The binder covered a mixed surface on a DUF6036 domain-containing protein from Actinomycetes. Hydrophobic strand residues lay beside helices and loops bearing aromatic side chains, polar groups and several arginines.

Target sequence: MSLDDPLLDRTAIGDAFRRLGDRLARRGVVADLYIFGGAAMALAYDARRATRDIDAVFQPHGIVLDEARAVADELGLPHWWLNEQASAYVAPGGDATAPRVFDHPGLRVSAASPEHLLAMKVLAARRRDAEDIRFLVDHLGLSSAEQVLALCAEIFPEEEVPGRARLVLDDVFEDS

Starting sequence of the 79-residue helical minibinder: SKEEELKEKIEDFKEEYKKKLKDYKKVYEEEDEVPDEEIEEKTNDFSKFMTKFYDMVLKYFPKISLDDFAYYQYLLRKN

The two are predicted to dock like this:
Amino acid sequence: MSLDDPLLDRTAIGDAFRRLGDRLARRGVVADLYIFGGAAMALAYDARRATRDIDAVFQPHGIVLDEARAVADELGLPHWWLNEQASAYVAPGGDATAPRVFDHPGLRVSAASPEHLLAMKVLAARRRDAEDIRFLVDHLGLSSAEQVLALCAEIFPEEEVPGRARLVLDDVFEDS
Amino acid sequence: SKEEELKEKIEDFKEEYKKKLKDYKKVYEEEDEVPDEEIEEKTNDFSKFMTKFYDMVLKYFPKISLDDFAYYQYLLRKN
Repeated sequence: MSLDDPLLDRTAIGDAFRRLGDRLARRGVVADLYIFGGAAMALAYDARRATRDIDAVFQPHGIVLDEARAVADELGLPHWWLNEQASAYVAPGGDATAPRVFDHPGLRVSAASPEHLLAMKVLAARRRDAEDIRFLVDHLGLSSAEQVLALCAEIFPEEEVPGRARLVLDDVFEDS
Repeated sequence: SKEEELKEKIEDFKEEYKKKLKDYKKVYEEEDEVPDEEIEEKTNDFSKFMTKFYDMVLKYFPKISLDDFAYYQYLLRKN
């Protein structure tokens, strides 16, 4: 990933979603998106100024992909601006408290709840997510790695949390 | 039942999903700089697989909800 890749701020995300919604509505479609990662941090929780792309799952699947590519062409975005590569981290039990962050006749977007975002980021255990994890634990009022790991087990009961996740959590709570 | 038949069909997709996920995880979790061309290739490859999977699920449940689809997608990872 080049450091020169375009970044999507709140305004750019809104423009892209509006265009996507317009295109979907013209096709007689109302699509549902569930976003997570940096886009959810930026749009729902104002925890980031920008994100590289929008991690999502969505339906109707093929039509959304087609129209998202058209939106990318219109706005000069990479074709992967909306993508599902991290969908392996979506919880199987659903996300009942996911806030609606965009509502349009052709497009309804919900963002992962803070609990689910935290669990997903801990499970991925990436070093670059430490600041997001710190924000989310503060947002949720969690005070220990043990509380975070218990939350992960509740949301992902059949997943093993990687050993490196504990190191990330130890860093997060030692700096607080 | 339709759900039991769908679960059996999901087994046929697991091997390909795991291979595609392995390729994706190399790009996503590793901190090496990855050229944009490779990111685009892996994104398109995964999207083609997911479209194929989604179309198969729709044969069983034409009006499937996003939450229910996410559950069947999760089953691709389950051993």

All structures and binding effects were predicted by computation, and none was measured experimentally. Each trial was compared with the parent sequence, meaning the best design up to that point.

Trial 1 made the replacement p.Glu29Thr, and predicted binding was essentially unchanged. In the binder's first helix, Glu29 had formed a hydrogen bond with target Tyr89 and a salt bridge with target Arg164. The shorter, neutral threonine only grazed target Ala124, Arg126 and Arg164, suggesting that those bonds had contributed little net benefit. The parent sequence was kept.

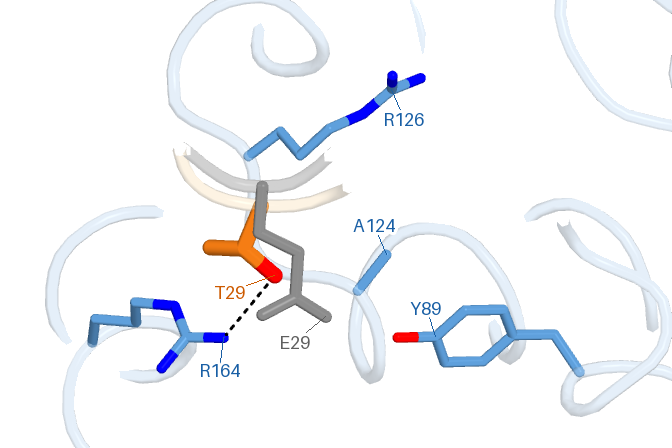
Binder p.Glu29Thr, with the old side chain in gray, the new one in orange, and target Tyr89, Ala124, Arg126 and Arg164 in blue. The close-ups each come from a single predicted structure, whose polar contacts are dashed; the description keeps to bonds found in a majority of the models.

With p.Tyr54Asp in trial 2, computed binding went down sharply. The tyrosine, in the binder's second helix, had rested against target Gln59, Pro60 and His61. Losing that broad ring may have weakened the patch in this background, but the variant could not be placed reliably on the target and was dropped.

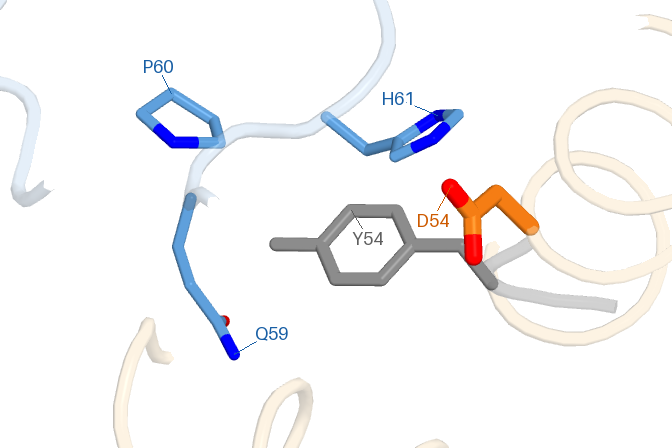
Binder p.Tyr54Asp beside target Gln59, Pro60 and His61.

Trial 3 combined p.Glu40Asp + p.Ser47Tyr and was predicted to bind far worse. On the second helix, binder Glu40 had leaned on target Trp80, while binder Ser47 lightly met target His61, Leu65 and Glu84. One replacement shortened an acid and the other added a bulky ring. No dependable binding arrangement emerged, and neither was kept.

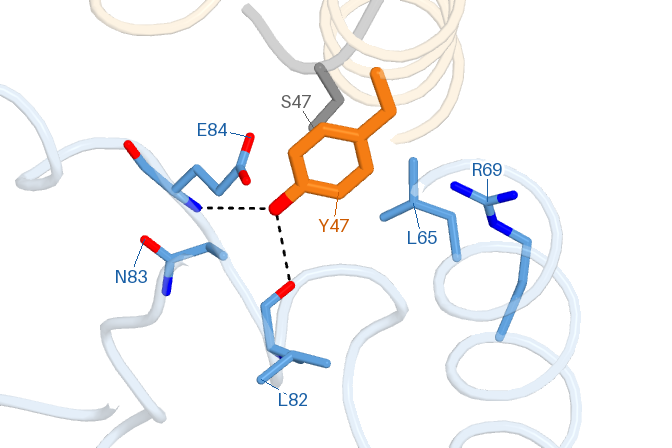
Binder p.Ser47Tyr with target Leu65, Arg69, Leu82, Asn83 and Glu84.

In trial 4, p.Ser47Tyr alone reduced predicted binding. The new contacts were again uncertain, though a ring plausibly needed more room than the serine had occupied. The loss was smaller than in trial 3, implying that p.Glu40Asp had added a cost alongside the tyrosine. The parent sequence stood.

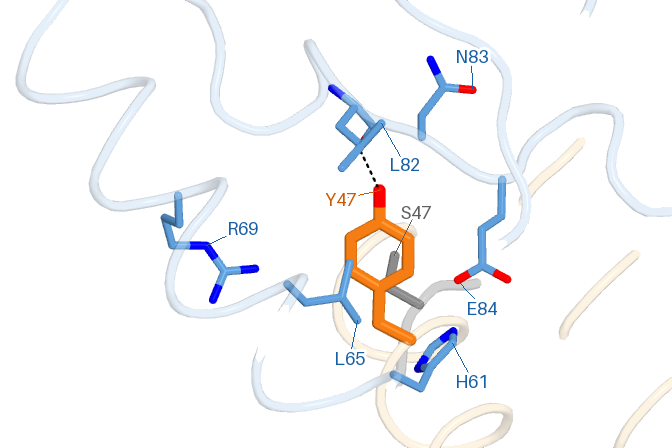
Binder p.Ser47Tyr among target His61, Leu65, Arg69 and Glu84.

Trial 5, p.Asp36Val + p.Ser47Phe, was predicted to bind worse. Valine removed a second-helix negative charge that had sat near target Asp5, which might have eased repulsion, yet the binder found no convincing placement. Phenylalanine resembles tyrosine without its hydroxyl, so bulk at binder position 47 was the likelier problem, although the valine's effect was not isolated. Both were discarded.

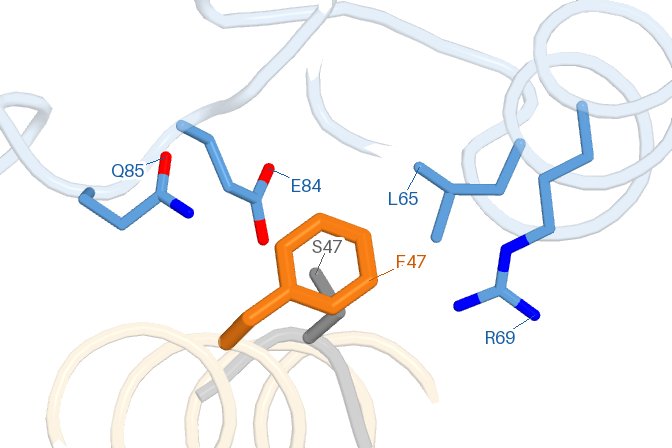
Binder p.Ser47Phe near target Leu65, Arg69, Glu84 and Gln85.

Trial 6 introduced p.Tyr24Asn + p.Tyr54Glu, and predicted binding was greatly improved. In the first helix, binder Tyr24 had covered target Gln85 and Ala86 and hydrogen-bonded to the latter's backbone. Asparagine instead bonded to both the side chain and backbone of Gln85. Binder Glu54 stayed against target Pro60 and His61 while adding hydrogen bonds to target Gln59 and to the side chain and backbone of His61. Elsewhere, binder Glu31 gained contact with target Arg128, and binder Phe69 with target His61.

These polar patches appeared to suit hydrogen-bonding partners, but neither replacement could be credited alone. The pair entered the parent sequence.

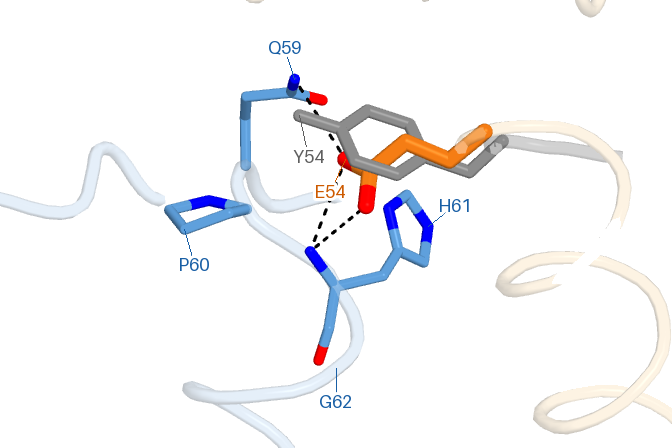
Binder p.Tyr54Glu with target Gln59, Pro60, His61 and Gly62.

After p.Glu31Pro + p.Val34Leu in trial 7, computed binding went up. Both lay in the loop between the binder's first two helices. Proline gave up the glutamate's salt bridges to target Arg52 and Arg128, and leucine merely brushed target Met1, where valine had made no lasting contact. Binder Val27 and Asp36 settled against target Gln85 and Trp80, respectively, and the backbone of binder Glu29 bonded to target Arg128. Hydrogen bonds from binder Glu29 to target Tyr89 and binder Glu54 to target Gln59 disappeared.

Because proline restricts the backbone, a reshaped loop may have seated its neighbors better. Both replacements were carried forward.

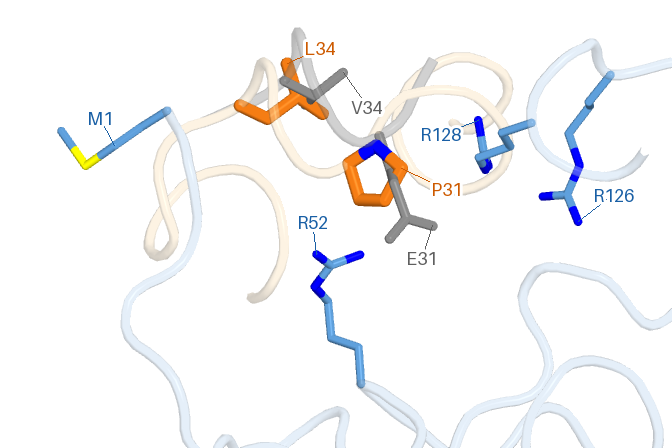
Binder p.Glu31Pro + p.Val34Leu with target Met1, Arg52, Arg126 and Arg128.

Trial 8, p.Glu33Met + p.Ile64His, left predicted binding about level. Neither residue at binder loop position 33 engaged the target steadily. In the next loop, binder His64 hydrogen-bonded to target Gln59, which isoleucine had only skimmed, but it used its backbone rather than its ring. Neither replacement was retained.

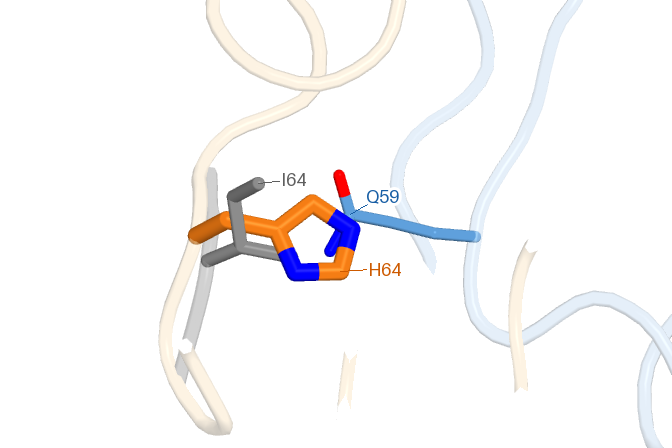
Binder p.Ile64His next to target Gln59.

In trial 9, p.Glu29Gln made no appreciable difference to computed binding. The binder residue kept its backbone bond to target Arg128, and the new amide bonded to the backbone of target Ala124. An added hydrogen bond may simply replace one made with water, which could explain the flat result. The parent sequence remained.

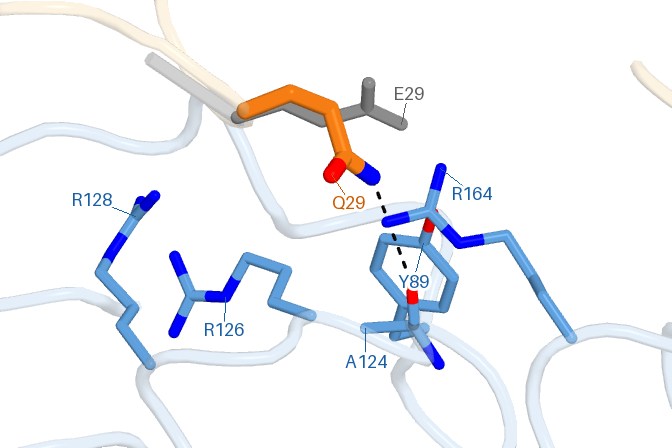
Binder p.Glu29Gln among target Tyr89, Ala124, Arg126, Arg128 and Arg164.

The variant in trial 10, p.Ala70Ile, was predicted to bind better. In the binder's third helix, alanine had scarcely reached target Val90, whereas isoleucine nestled against both Val57 and Val90 of the target. The larger, branched side chain probably buried this hydrophobic patch more fully. The gain came despite a lost salt bridge between binder Lys78 and target Glu158, and isoleucine joined the parent sequence.

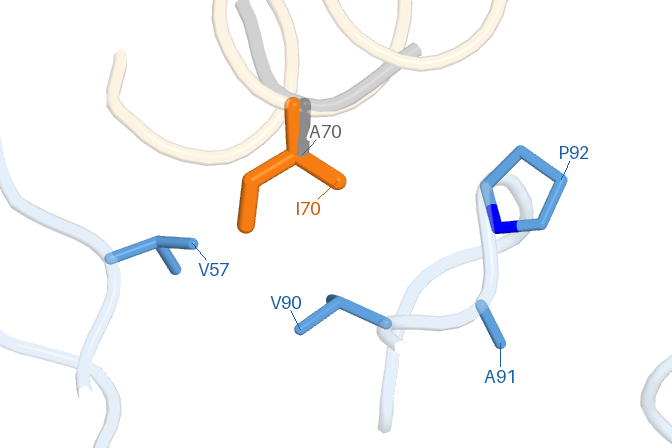
Binder p.Ala70Ile with target Val57, Val90, Ala91 and Pro92.

Trial 11 tested p.Glu30Asp + p.Glu54Asp, and predicted binding held roughly steady. Binder loop position 30 remained at the fringe of target Arg128. Binder Asp54 preserved the hydrogen bonds that glutamate made in this parent sequence, to target Gln59 and the His61 backbone, but no longer lay against target Pro60. Binder Glu40 also lost its packing with target His79.

The pair was not adopted. Still, the aspartate that had been so costly in trial 2 was tolerated here, suggesting that its effect depended on the surrounding sequence.

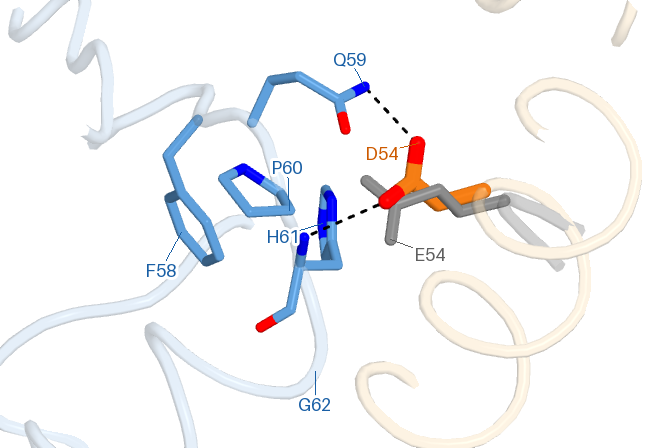
Binder p.Glu54Asp beside target Phe58, Gln59, Pro60, His61 and Gly62.

With p.Ile39Trp + p.Tyr74Leu in trial 12, predicted binding was severely reduced. In the second helix, binder Ile39 had contacted target Met1 and Trp80, while tryptophan met only Trp80. In the third, leucine kept contact with target Pro92 and added target Ala88 and Val90, but lost the tyrosine's hydrogen bond to target Glu158. Binder Asp36 slipped off target Trp80, and binder Glu40 lost its salt bridge to target Arg69 and its packing with target His79.

New polar contacts elsewhere evidently did not compensate. Either replacement could have been responsible, and both were dropped.

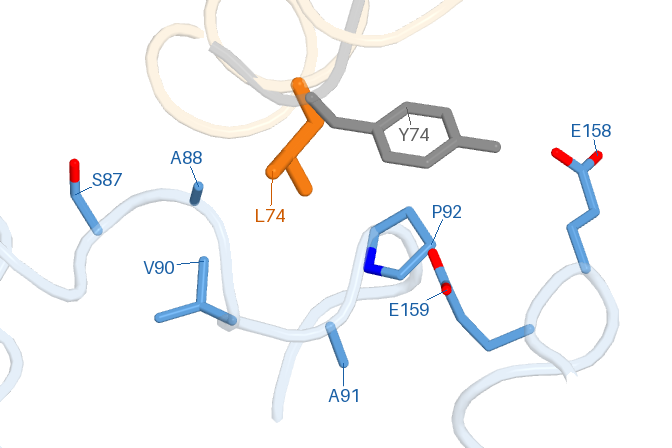
Binder p.Tyr74Leu near target Ala88, Val90, Pro92 and Glu158.

Trial 13, p.Glu29Asp + p.Ser47Asn, was predicted to bind about as well as the parent sequence, which stayed in place. Binder Asp29 retained the backbone bond to target Arg128. Binder Asn47 still touched target Leu65, though it lacked the serine's hydrogen bond to target Glu84. A modest polar side chain thus seemed acceptable where aromatic rings had fared poorly.

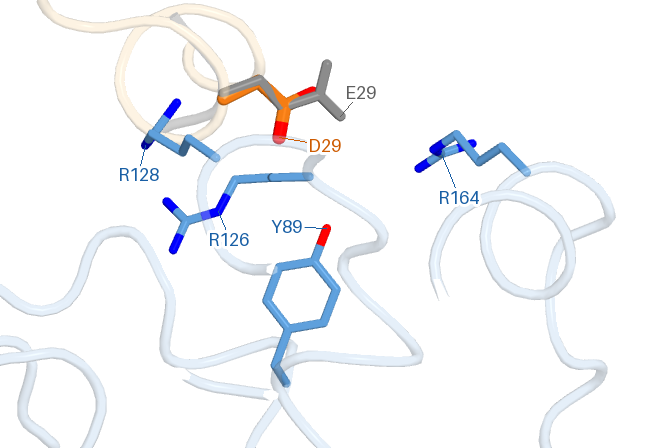
Binder p.Glu29Asp with target Tyr89, Arg126, Arg128 and Arg164.

For p.Asp32Leu + p.Tyr71Trp in trial 14, computed binding hardly moved. Leucine in the binder's loop surrendered a salt bridge to target Arg52, while tryptophan in the third helix lay more fully against target Pro92 than tyrosine had. Target Gln85 gained a hydrogen bond from binder Asn24 and lost one from binder Thr43. These effects may have canceled or each been small, and the pair was set aside.

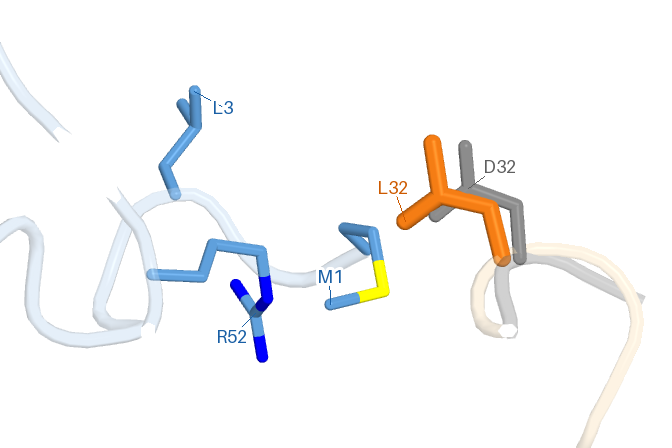
Binder p.Asp32Leu beside target Met1, Leu3 and Arg52.

Trial 15 paired p.Glu40Leu + p.Phe69Trp, and predicted binding was effectively unchanged. Binder Leu40 lacked the glutamate's salt bridge to target Arg69 and hydrogen bond to target His79, and the packing around target Trp80 loosened. In the third helix, binder Trp69 turned glancing contacts into close ones with target Gln59 and His61 and hydrogen-bonded to the backbone of target Phe58, which a phenylalanine ring cannot do. Gains at one patch may have offset losses at the other. Neither replacement was carried forward.

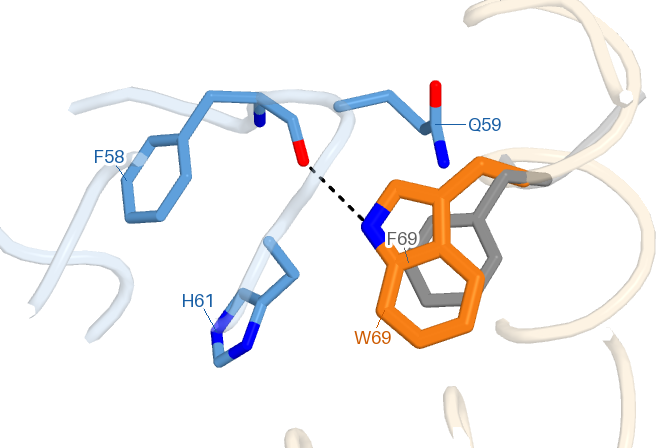
Binder p.Phe69Trp with target Phe58, Gln59 and His61.

The best design overall came from trial 10. It carried p.Tyr24Asn + p.Glu31Pro + p.Val34Leu + p.Tyr54Glu + p.Ala70Ile and was predicted to bind far better than the start, with a confidently modeled interface.

Final sequence: SKEEELKEKIEDFKEEYKKKLKDNKKVYEEPDELPDEEIEEKTNDFSKFMTKFEDMVLKYFPKISLDDFIYYQYLLRKN

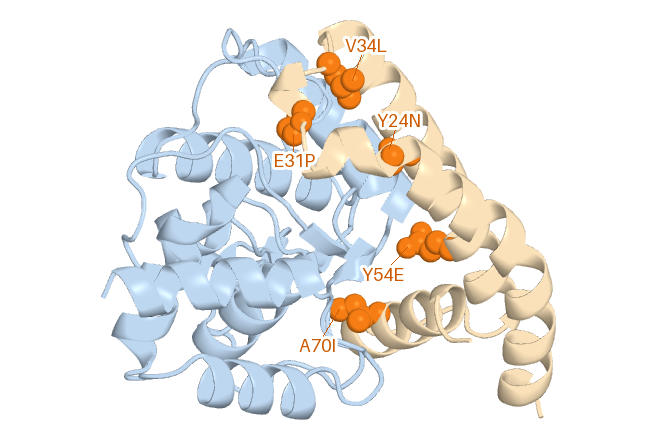
The whole final complex, with the target in pale blue, the binder in pale orange and side chains that differ from the start as orange spheres.

Taken together, the predictions favored hydrophobic side chains over the target's strands and Val90, supplied by binder Leu66 and Ile70. Isoleucine had the clearest support because it was tested alone. The target's Gln59 to His61 stretch suited a hydrogen-bonding acid at binder position 54, in designs that also carried Asn24, and the binder's first loop fared well with Pro31 and Leu34 together.

The modeled interface also rested on binder Tyr28 against target Tyr89 and Arg126, binder Ile39, Glu40 and Thr43 around target Trp80, and binder Tyr74 spanning target Pro92 and Glu158. Binder position 29 accepted several polar side chains. The predictions argued against aromatic bulk at binder position 47, aspartate at 54 in the otherwise unaltered starting sequence, and tryptophan at 39 combined with leucine at 74.